The target was a bacterial MOSC domain-containing protein: MRADPTQPNLRQVHLIHGELLEQLSARGFCVNPGDLGENITTRGIDLLALPKGTLLEIGAGAVLEVTGLRNPCRQIEAFEEGLLAAVLDRTSDGAVIRKAGIMSVVVAGGTVAIGDSIRARLPVEPHLPLEPV

The starting binder was an antibody Fv: VH: QVQLVQSGAEVKKPGASVKVSCKASGYTFTSSRINWVRQATGQGLEWMGWIRAHNGGTGYAQKFQGRVTMTRNTSISTAYMELSSLRSEDTAVYYCARSPAFIPSAKLDYWGQGTTVTVSS VL: QSVLTQPPSVSAAPGQKVTISCSGSSSNIGSKDVSWYQQLPGTAPKLLIYDNDERASGIPDRFSGSKSGTSATLGITGLQTGDEADYYCGTQDTSVLFGIVFGGGTKLTVL

Computed backbone of the complex, before any changes:
């Protein structure tokens, strides 16, 4: 889904690692870009490491602000059996790790195309980790 | 000057656990990922896993899943690797190494001095 | 067992050139960047090359890297006795998200 550049902040934009899709495919899942409901599939950036409020500059003019983690839900399991469990994990102390990408809001509209570069501009310190939104 | 300084050598019996520390200085610790790599005598490098200093997220090599725990304490810029259920095959030098936090990379640009762990009965 | 294959040893005389190969697959070297490490006897590994062909800080230009298809190559010219070490390639792999895999290592002897 493409954000409408004339309507500021009207929609959440979901981004997910292409590398996660590769890992899931290597485990036997049949997933392609967009299959988990994401608007943008990325490569070469660790989205889950980004602090809250990071600006993602995509292509020539689009800018997104990172707001939180995507909380995976039953819709992912309905797409493919076992997939929900595959995008969740646990830390050694039992905390849930959510791997199904991040959510963002549009702060500057623009065309986003396959192959566009992504540049992250971190927020002012202190950095806050992402939480489910 | 970026520096990673590891805890001292350990001697353990089979079945015990070991916890190795890696203290970072000279850069913003939370902007990095810390990797753990081990090397048995006369053998190659074996990647064990990473931890994101910022949020504590981890990824472990399949071989170590269930036995390794990586943690960190951001207030003292220190990463930890704990390996449980030790066997003689775990005798090795254990290294920590820094990689970029936000760009997936096999760029391990600074390494600790290594910690020798000996497992013998 | 390493998914990245390196020759176990290479040798050459001082002043000569050597190359060290690293063979992988489309899922690692074919689509991910390669790094190279030098490990002098009794020391921790040191980064030589990253992003296939970029030298790390302080590494002289007689060390070079390249990648073609699913293979990577470390080149060392003007060999010195101090270059005698083990050399490892490394790259990302799909088995663990953002995981790293190393080659088996190559022992360089300078005769």

The site ran from target residues H17, E19 and E22, across the stretch from G44 to P51, to a loop around P129. Heavy-chain R33 and R52 formed salt bridges with the target's D46, while the light chain covered the area around E19.

Numbering is sequential along each chain, and residues not marked heavy-chain or light-chain are the target's. Nobody measured binding: every structure and outcome here is a computed prediction. Each design was built on the best so far, called the baseline, and compared with it.

The first design combined heavy-chain N55R and A101V. The asparagine had hydrogen-bonded to the L48 backbone, and the alanine had only grazed D46 and A49. The model suggested that the pair probably left the antibody binding less tightly. No reliable pose emerged to explain why, and neither mutation was kept.

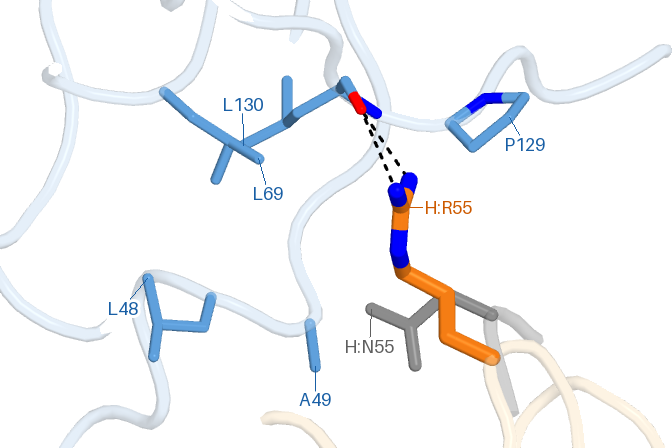
Heavy-chain N55R near L48, A49 and P129, with the old side chain gray, the new one orange and target residues blue. Only one of the repeated predictions is pictured each time, with dashes for its possible hydrogen bonds; the text counts only contacts that most of the models share.

Heavy-chain F102R and P104N came next. The phenylalanine had rested against A49, L50, P51 and L122, its backbone hydrogen-bonded to that of D46, and the proline had covered G44 and I45. What the pair did, basically, was cut predicted binding sharply. The pose was uncertain, but polar side chains plausibly suited this greasy patch poorly.

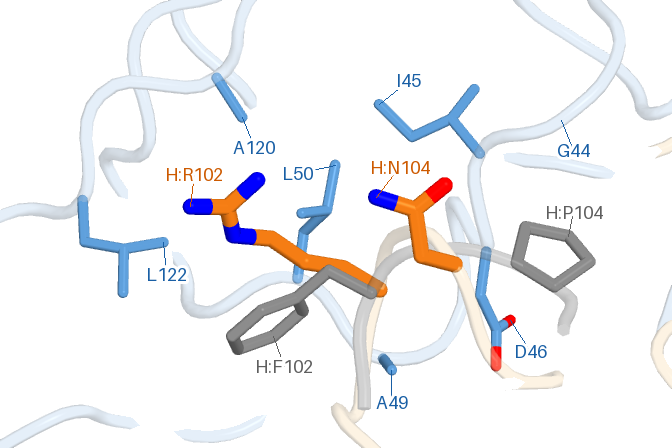
Heavy-chain F102R and P104N with G44, I45, D46 and L50.

Heavy-chain R33E changed a salt-bridge partner of D46, while light-chain F98W enlarged a ring lying against H17, E19 and D46. Computationally, this design bound far less favorably than the baseline. It could not be placed with confidence. Repulsion between glutamate and D46 is a reasonable guess, though the tryptophan may also have hurt.

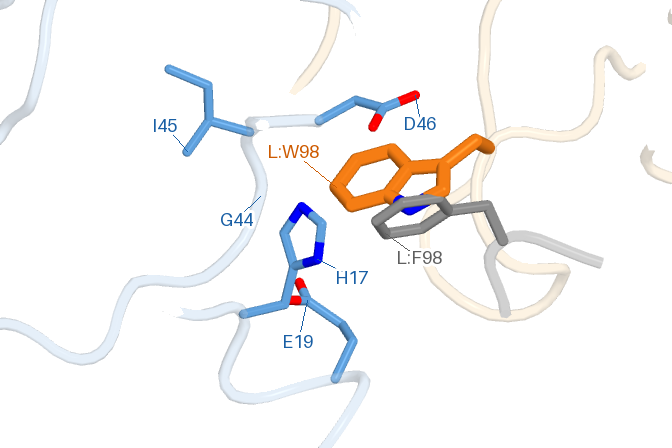
Light-chain F98W beside H17, E19 and D46.

Heavy-chain F102I and light-chain F98I replaced the rings on the L50 and H17 patches, respectively, with isoleucine. With both mutations, the complex was predicted to be much less stable. No dependable structure showed which swap was responsible.

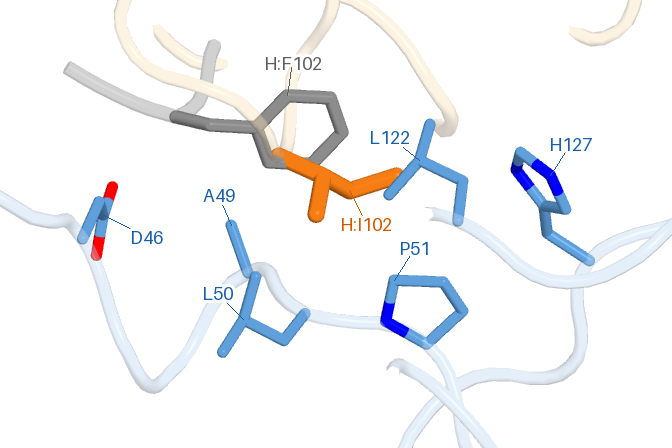
Heavy-chain F102I among D46, L50, P51 and L122.

Heavy-chain R52S and F102L altered the arginine that paired with D46 and leaned on L48 and A49, along with the ring on the L50 patch. Going by the prediction, they probably loosened binding. The new contacts were unclear, although serine could not have preserved the salt bridge.

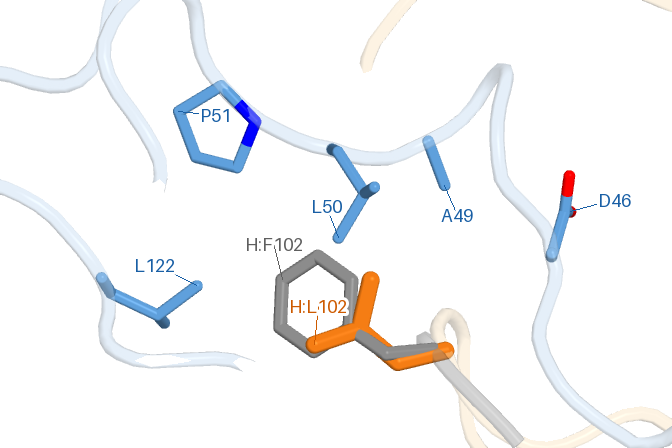
Heavy-chain F102L near A49, L50, P51 and L122.

Heavy-chain F102I was then tried alone, again replacing the ring against A49, L50, P51 and L122. Its effect was to boost predicted binding, and it entered the baseline. Isoleucine kept the backbone hydrogen bond to D46 and nestled against I45, L50 and L122. Heavy-chain I103 reached I45, though light-chain K32 lost its salt bridge to E22. The smaller hydrophobe may have let the loop settle better. This also pointed to light-chain F98I as the liability in the earlier pair.

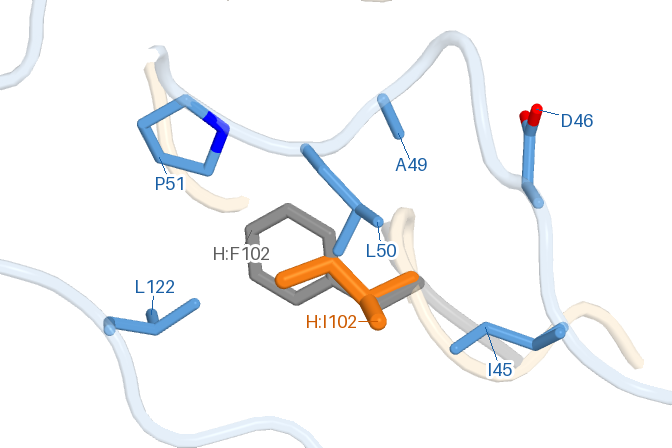
Heavy-chain F102I with I45, D46, L50 and L122.

Heavy-chain H54Y replaced a histidine that now hydrogen-bonded to the A49 backbone and touched P129. In the calculation, this design bound comparably to the baseline, so the histidine stayed. Tyrosine lay against A49, P51 and P129 and bonded to the L128 backbone instead, apparently an even trade.

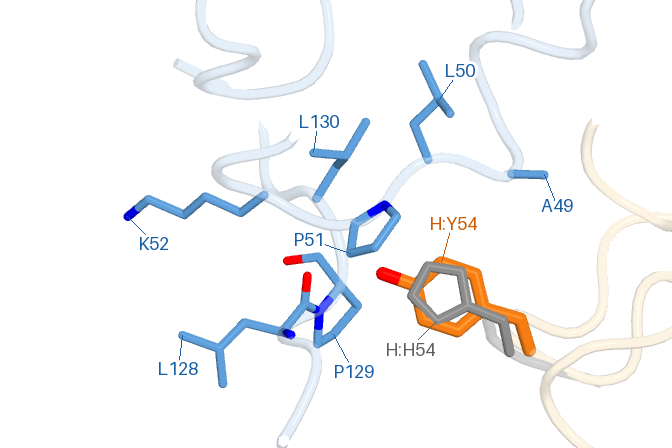
Heavy-chain H54Y near A49, P51, L128 and P129.

Heavy-chain H54Q and N55F changed that same histidine and the asparagine bonded to the L48 backbone. Given these mutations, the modelled complex became more stable, and both were carried forward. Glutamine hydrogen-bonded to H127, phenylalanine spread across P51, H127, L128 and P129, and light-chain K32 regained E22. Covering a proline-rich surface with an aromatic ring may have helped, but this design could not divide the credit.

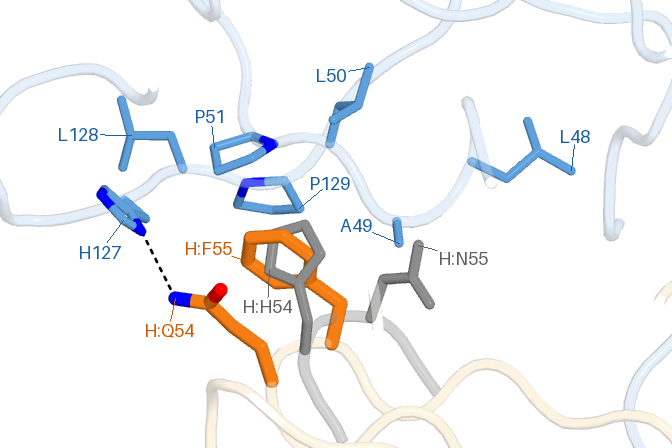
Heavy-chain H54Q and N55F with P51, H127, L128 and P129.

Heavy-chain R52G and F55M swapped out an arginine paired with D46 and the new ring on the H127 loop. The likely result, as modelled, was far weaker binding. Glycine made no lasting contact, methionine touched P129 and L130, and heavy-chain Q54 lost its bond to H127. Both the missing salt bridge and the reduced packing could have contributed.

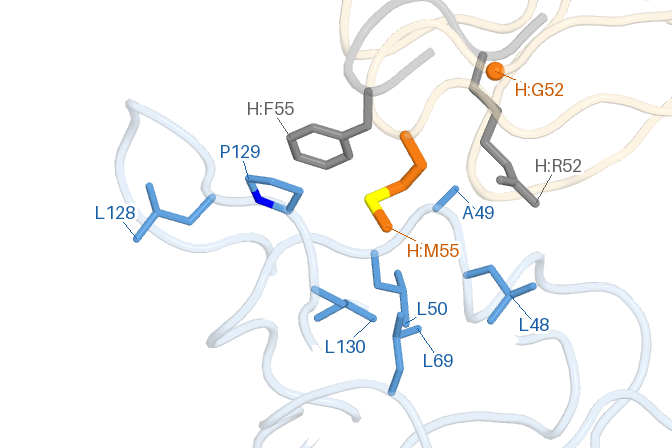
Heavy-chain R52G and F55M near L48, A49, P129 and L130.

Heavy-chain F55N and P104I exchanged that ring and the proline lying over G44, I45 and D46. What they did was greatly reduce predicted binding. Asparagine returned to the L48 backbone, while isoleucine kept the proline's partners and added a backbone hydrogen bond to G44. Uncovering the H127 loop, or losing proline's rigidity, may have outweighed those bonds.

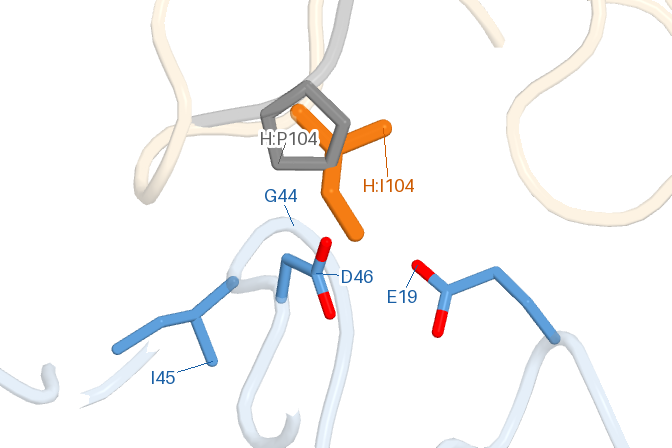
Heavy-chain P104I beside G44, I45 and D46.

Light-chain T94N changed a threonine that only brushed E22, Q23 and A26. Computed binding was about level with the baseline, which stood. Asparagine rested against E19, a contact that seemed to add little.

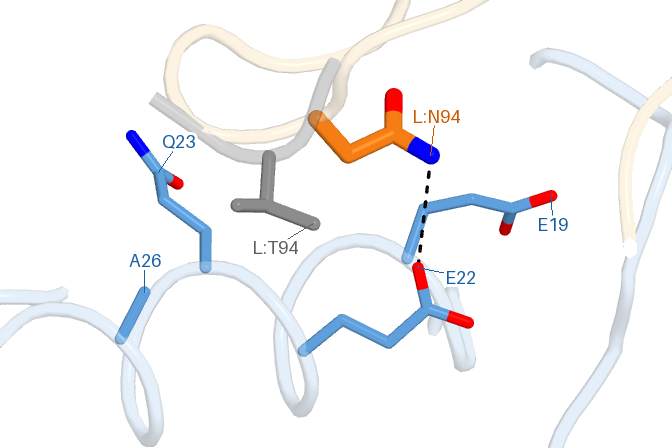
Light-chain T94N with E19, E22, Q23 and A26.

Heavy-chain F55L and light-chain F98H replaced the phenylalanines on the H127 loop and the H17 patch, respectively. A complex carrying both was expected to be far less stable. The model settled on no clear arrangement, so poorer hydrophobic packing at either site remains a guess.

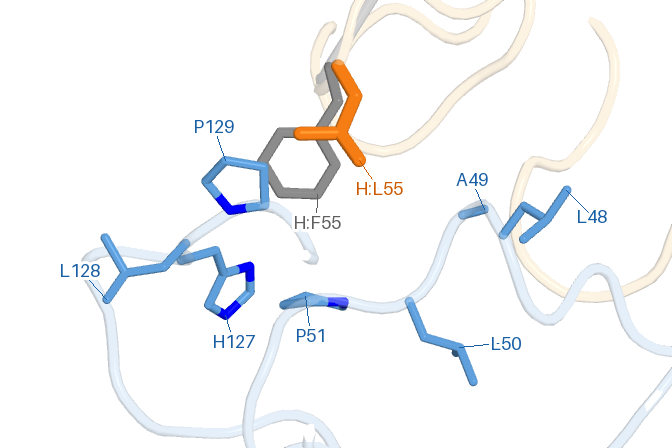
Heavy-chain F55L laid onto the baseline pose, near P51, H127 and P129.

Light-chain F98S changed only the ring against H17, E19 and D46. By the model's estimate, it probably left the antibody binding much less tightly. There was no trustworthy pose, but serine presumably could not fill the ring's place. Designs with tryptophan, isoleucine or histidine here had also fared badly, albeit alongside other mutations, suggesting a need for phenylalanine's particular shape and nonpolar face.

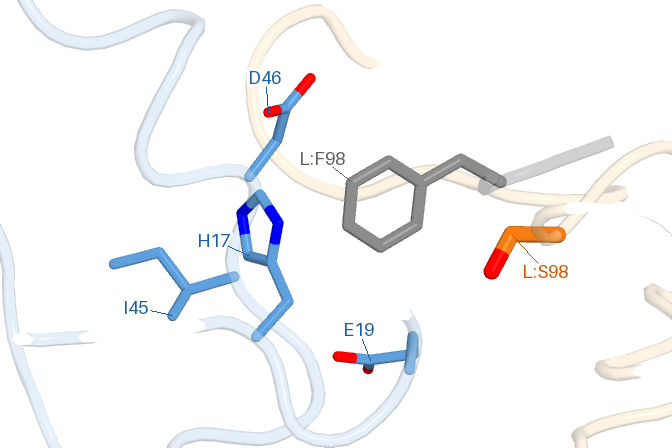
Light-chain F98S laid onto the baseline pose, beside H17, E19 and D46.

Heavy-chain F55P replaced the ring spanning P51, H127, L128 and P129. Basically, it reduced predicted binding. Proline touched only L48, and heavy-chain Q54 lost its hydrogen bond to H127. This supported a role for the ring, although proline may also have distorted the antibody loop.

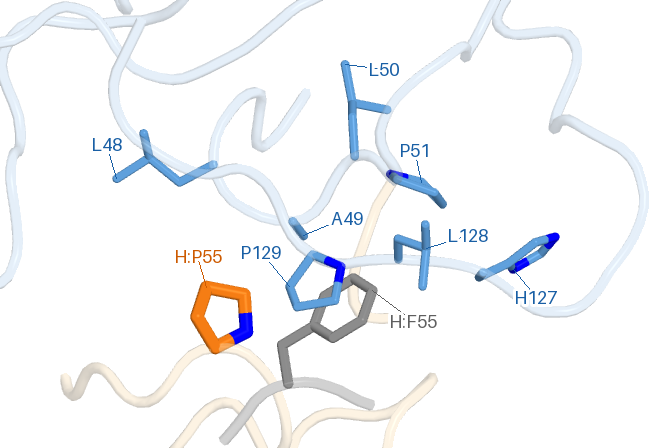
Heavy-chain F55P with L48, P51, H127 and P129.

Light-chain S95L altered a serine whose backbone hydrogen-bonded to Q23. Computationally, the design bound much like the baseline and was not adopted. Leucine kept that bond, which likely explains why the side chain mattered little.

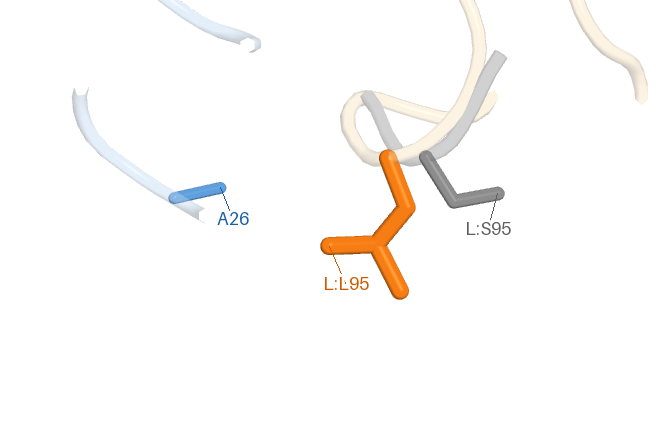
Light-chain S95L near A26.

Heavy-chain R33L and light-chain T94D changed an arginine paired with D46 and the threonine skimming E22, Q23 and A26. Once the binder acquired them, the predicted complex was much less stable. Its geometry was unresolved. Leucine cannot form a salt bridge, and aspartate may have been repelled by E22.

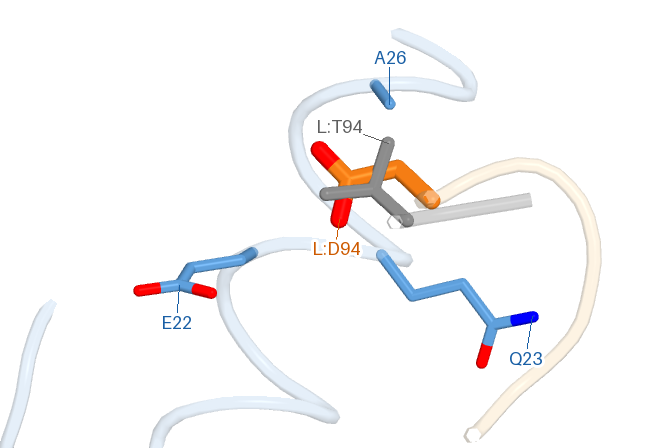
Light-chain T94D beside E22, Q23 and A26.

Heavy-chain Q54N and A101M replaced the glutamine bonded to H127 and the alanine that scarcely reached D46 and A49. The prediction was that they probably tightened binding, and both were kept. Asparagine hydrogen-bonded to the A49 backbone, and methionine packed against the same residue. Heavy-chain I102 traded I45 and L122 for A49, while heavy-chain I103 picked up I45. A closer fit around A49 is a plausible reason, though neither mutation was tested alone.

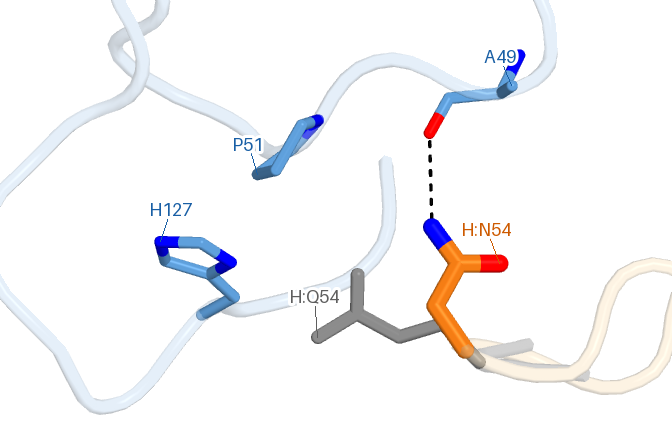
Heavy-chain Q54N with A49, P51 and H127.

That design was the best overall, with a confidently modelled interface and far better predicted binding than the start. It carried heavy-chain H54N, N55F, A101M and F102I: VH: QVQLVQSGAEVKKPGASVKVSCKASGYTFTSSRINWVRQATGQGLEWMGWIRANFGGTGYAQKFQGRVTMTRNTSISTAYMELSSLRSEDTAVYYCARSPMIIPSAKLDYWGQGTTVTVSS VL: QSVLTQPPSVSAAPGQKVTISCSGSSSNIGSKDVSWYQQLPGTAPKLLIYDNDERASGIPDRFSGSKSGTSATLGITGLQTGDEADYYCGTQDTSVLFGIVFGGGTKLTVL

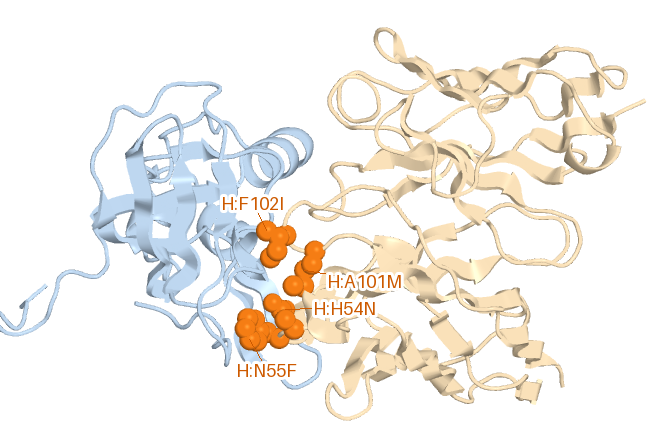
The whole final complex, target pale blue and binder pale orange, with side chains that differ from the start as orange spheres.

Against this target, the predictions favored positive charge at D46 with hydrophobic packing on either side. Heavy-chain R33 and R52 supplied the charge, and every design that changed either fell behind, though always with a second mutation present. Phenylalanine was preferred at light-chain 98, against H17 and E19, and at heavy-chain 55, across P51 and the H127 loop. Heavy-chain 102 did best as isoleucine, its backbone bonded to D46, with heavy-chain P104 retained over I45. Heavy-chain N54 and M101 together suited A49, pairing a short polar side chain with a long hydrophobic one.

The predictions argued against giving up those arginines or rings and, less directly, against polar side chains on the I45 and L50 patch or acids near D46 and E22. Light-chain 94 and 95, which held Q23 through their backbones, looked more forgiving, accepting asparagine and leucine respectively with little predicted change.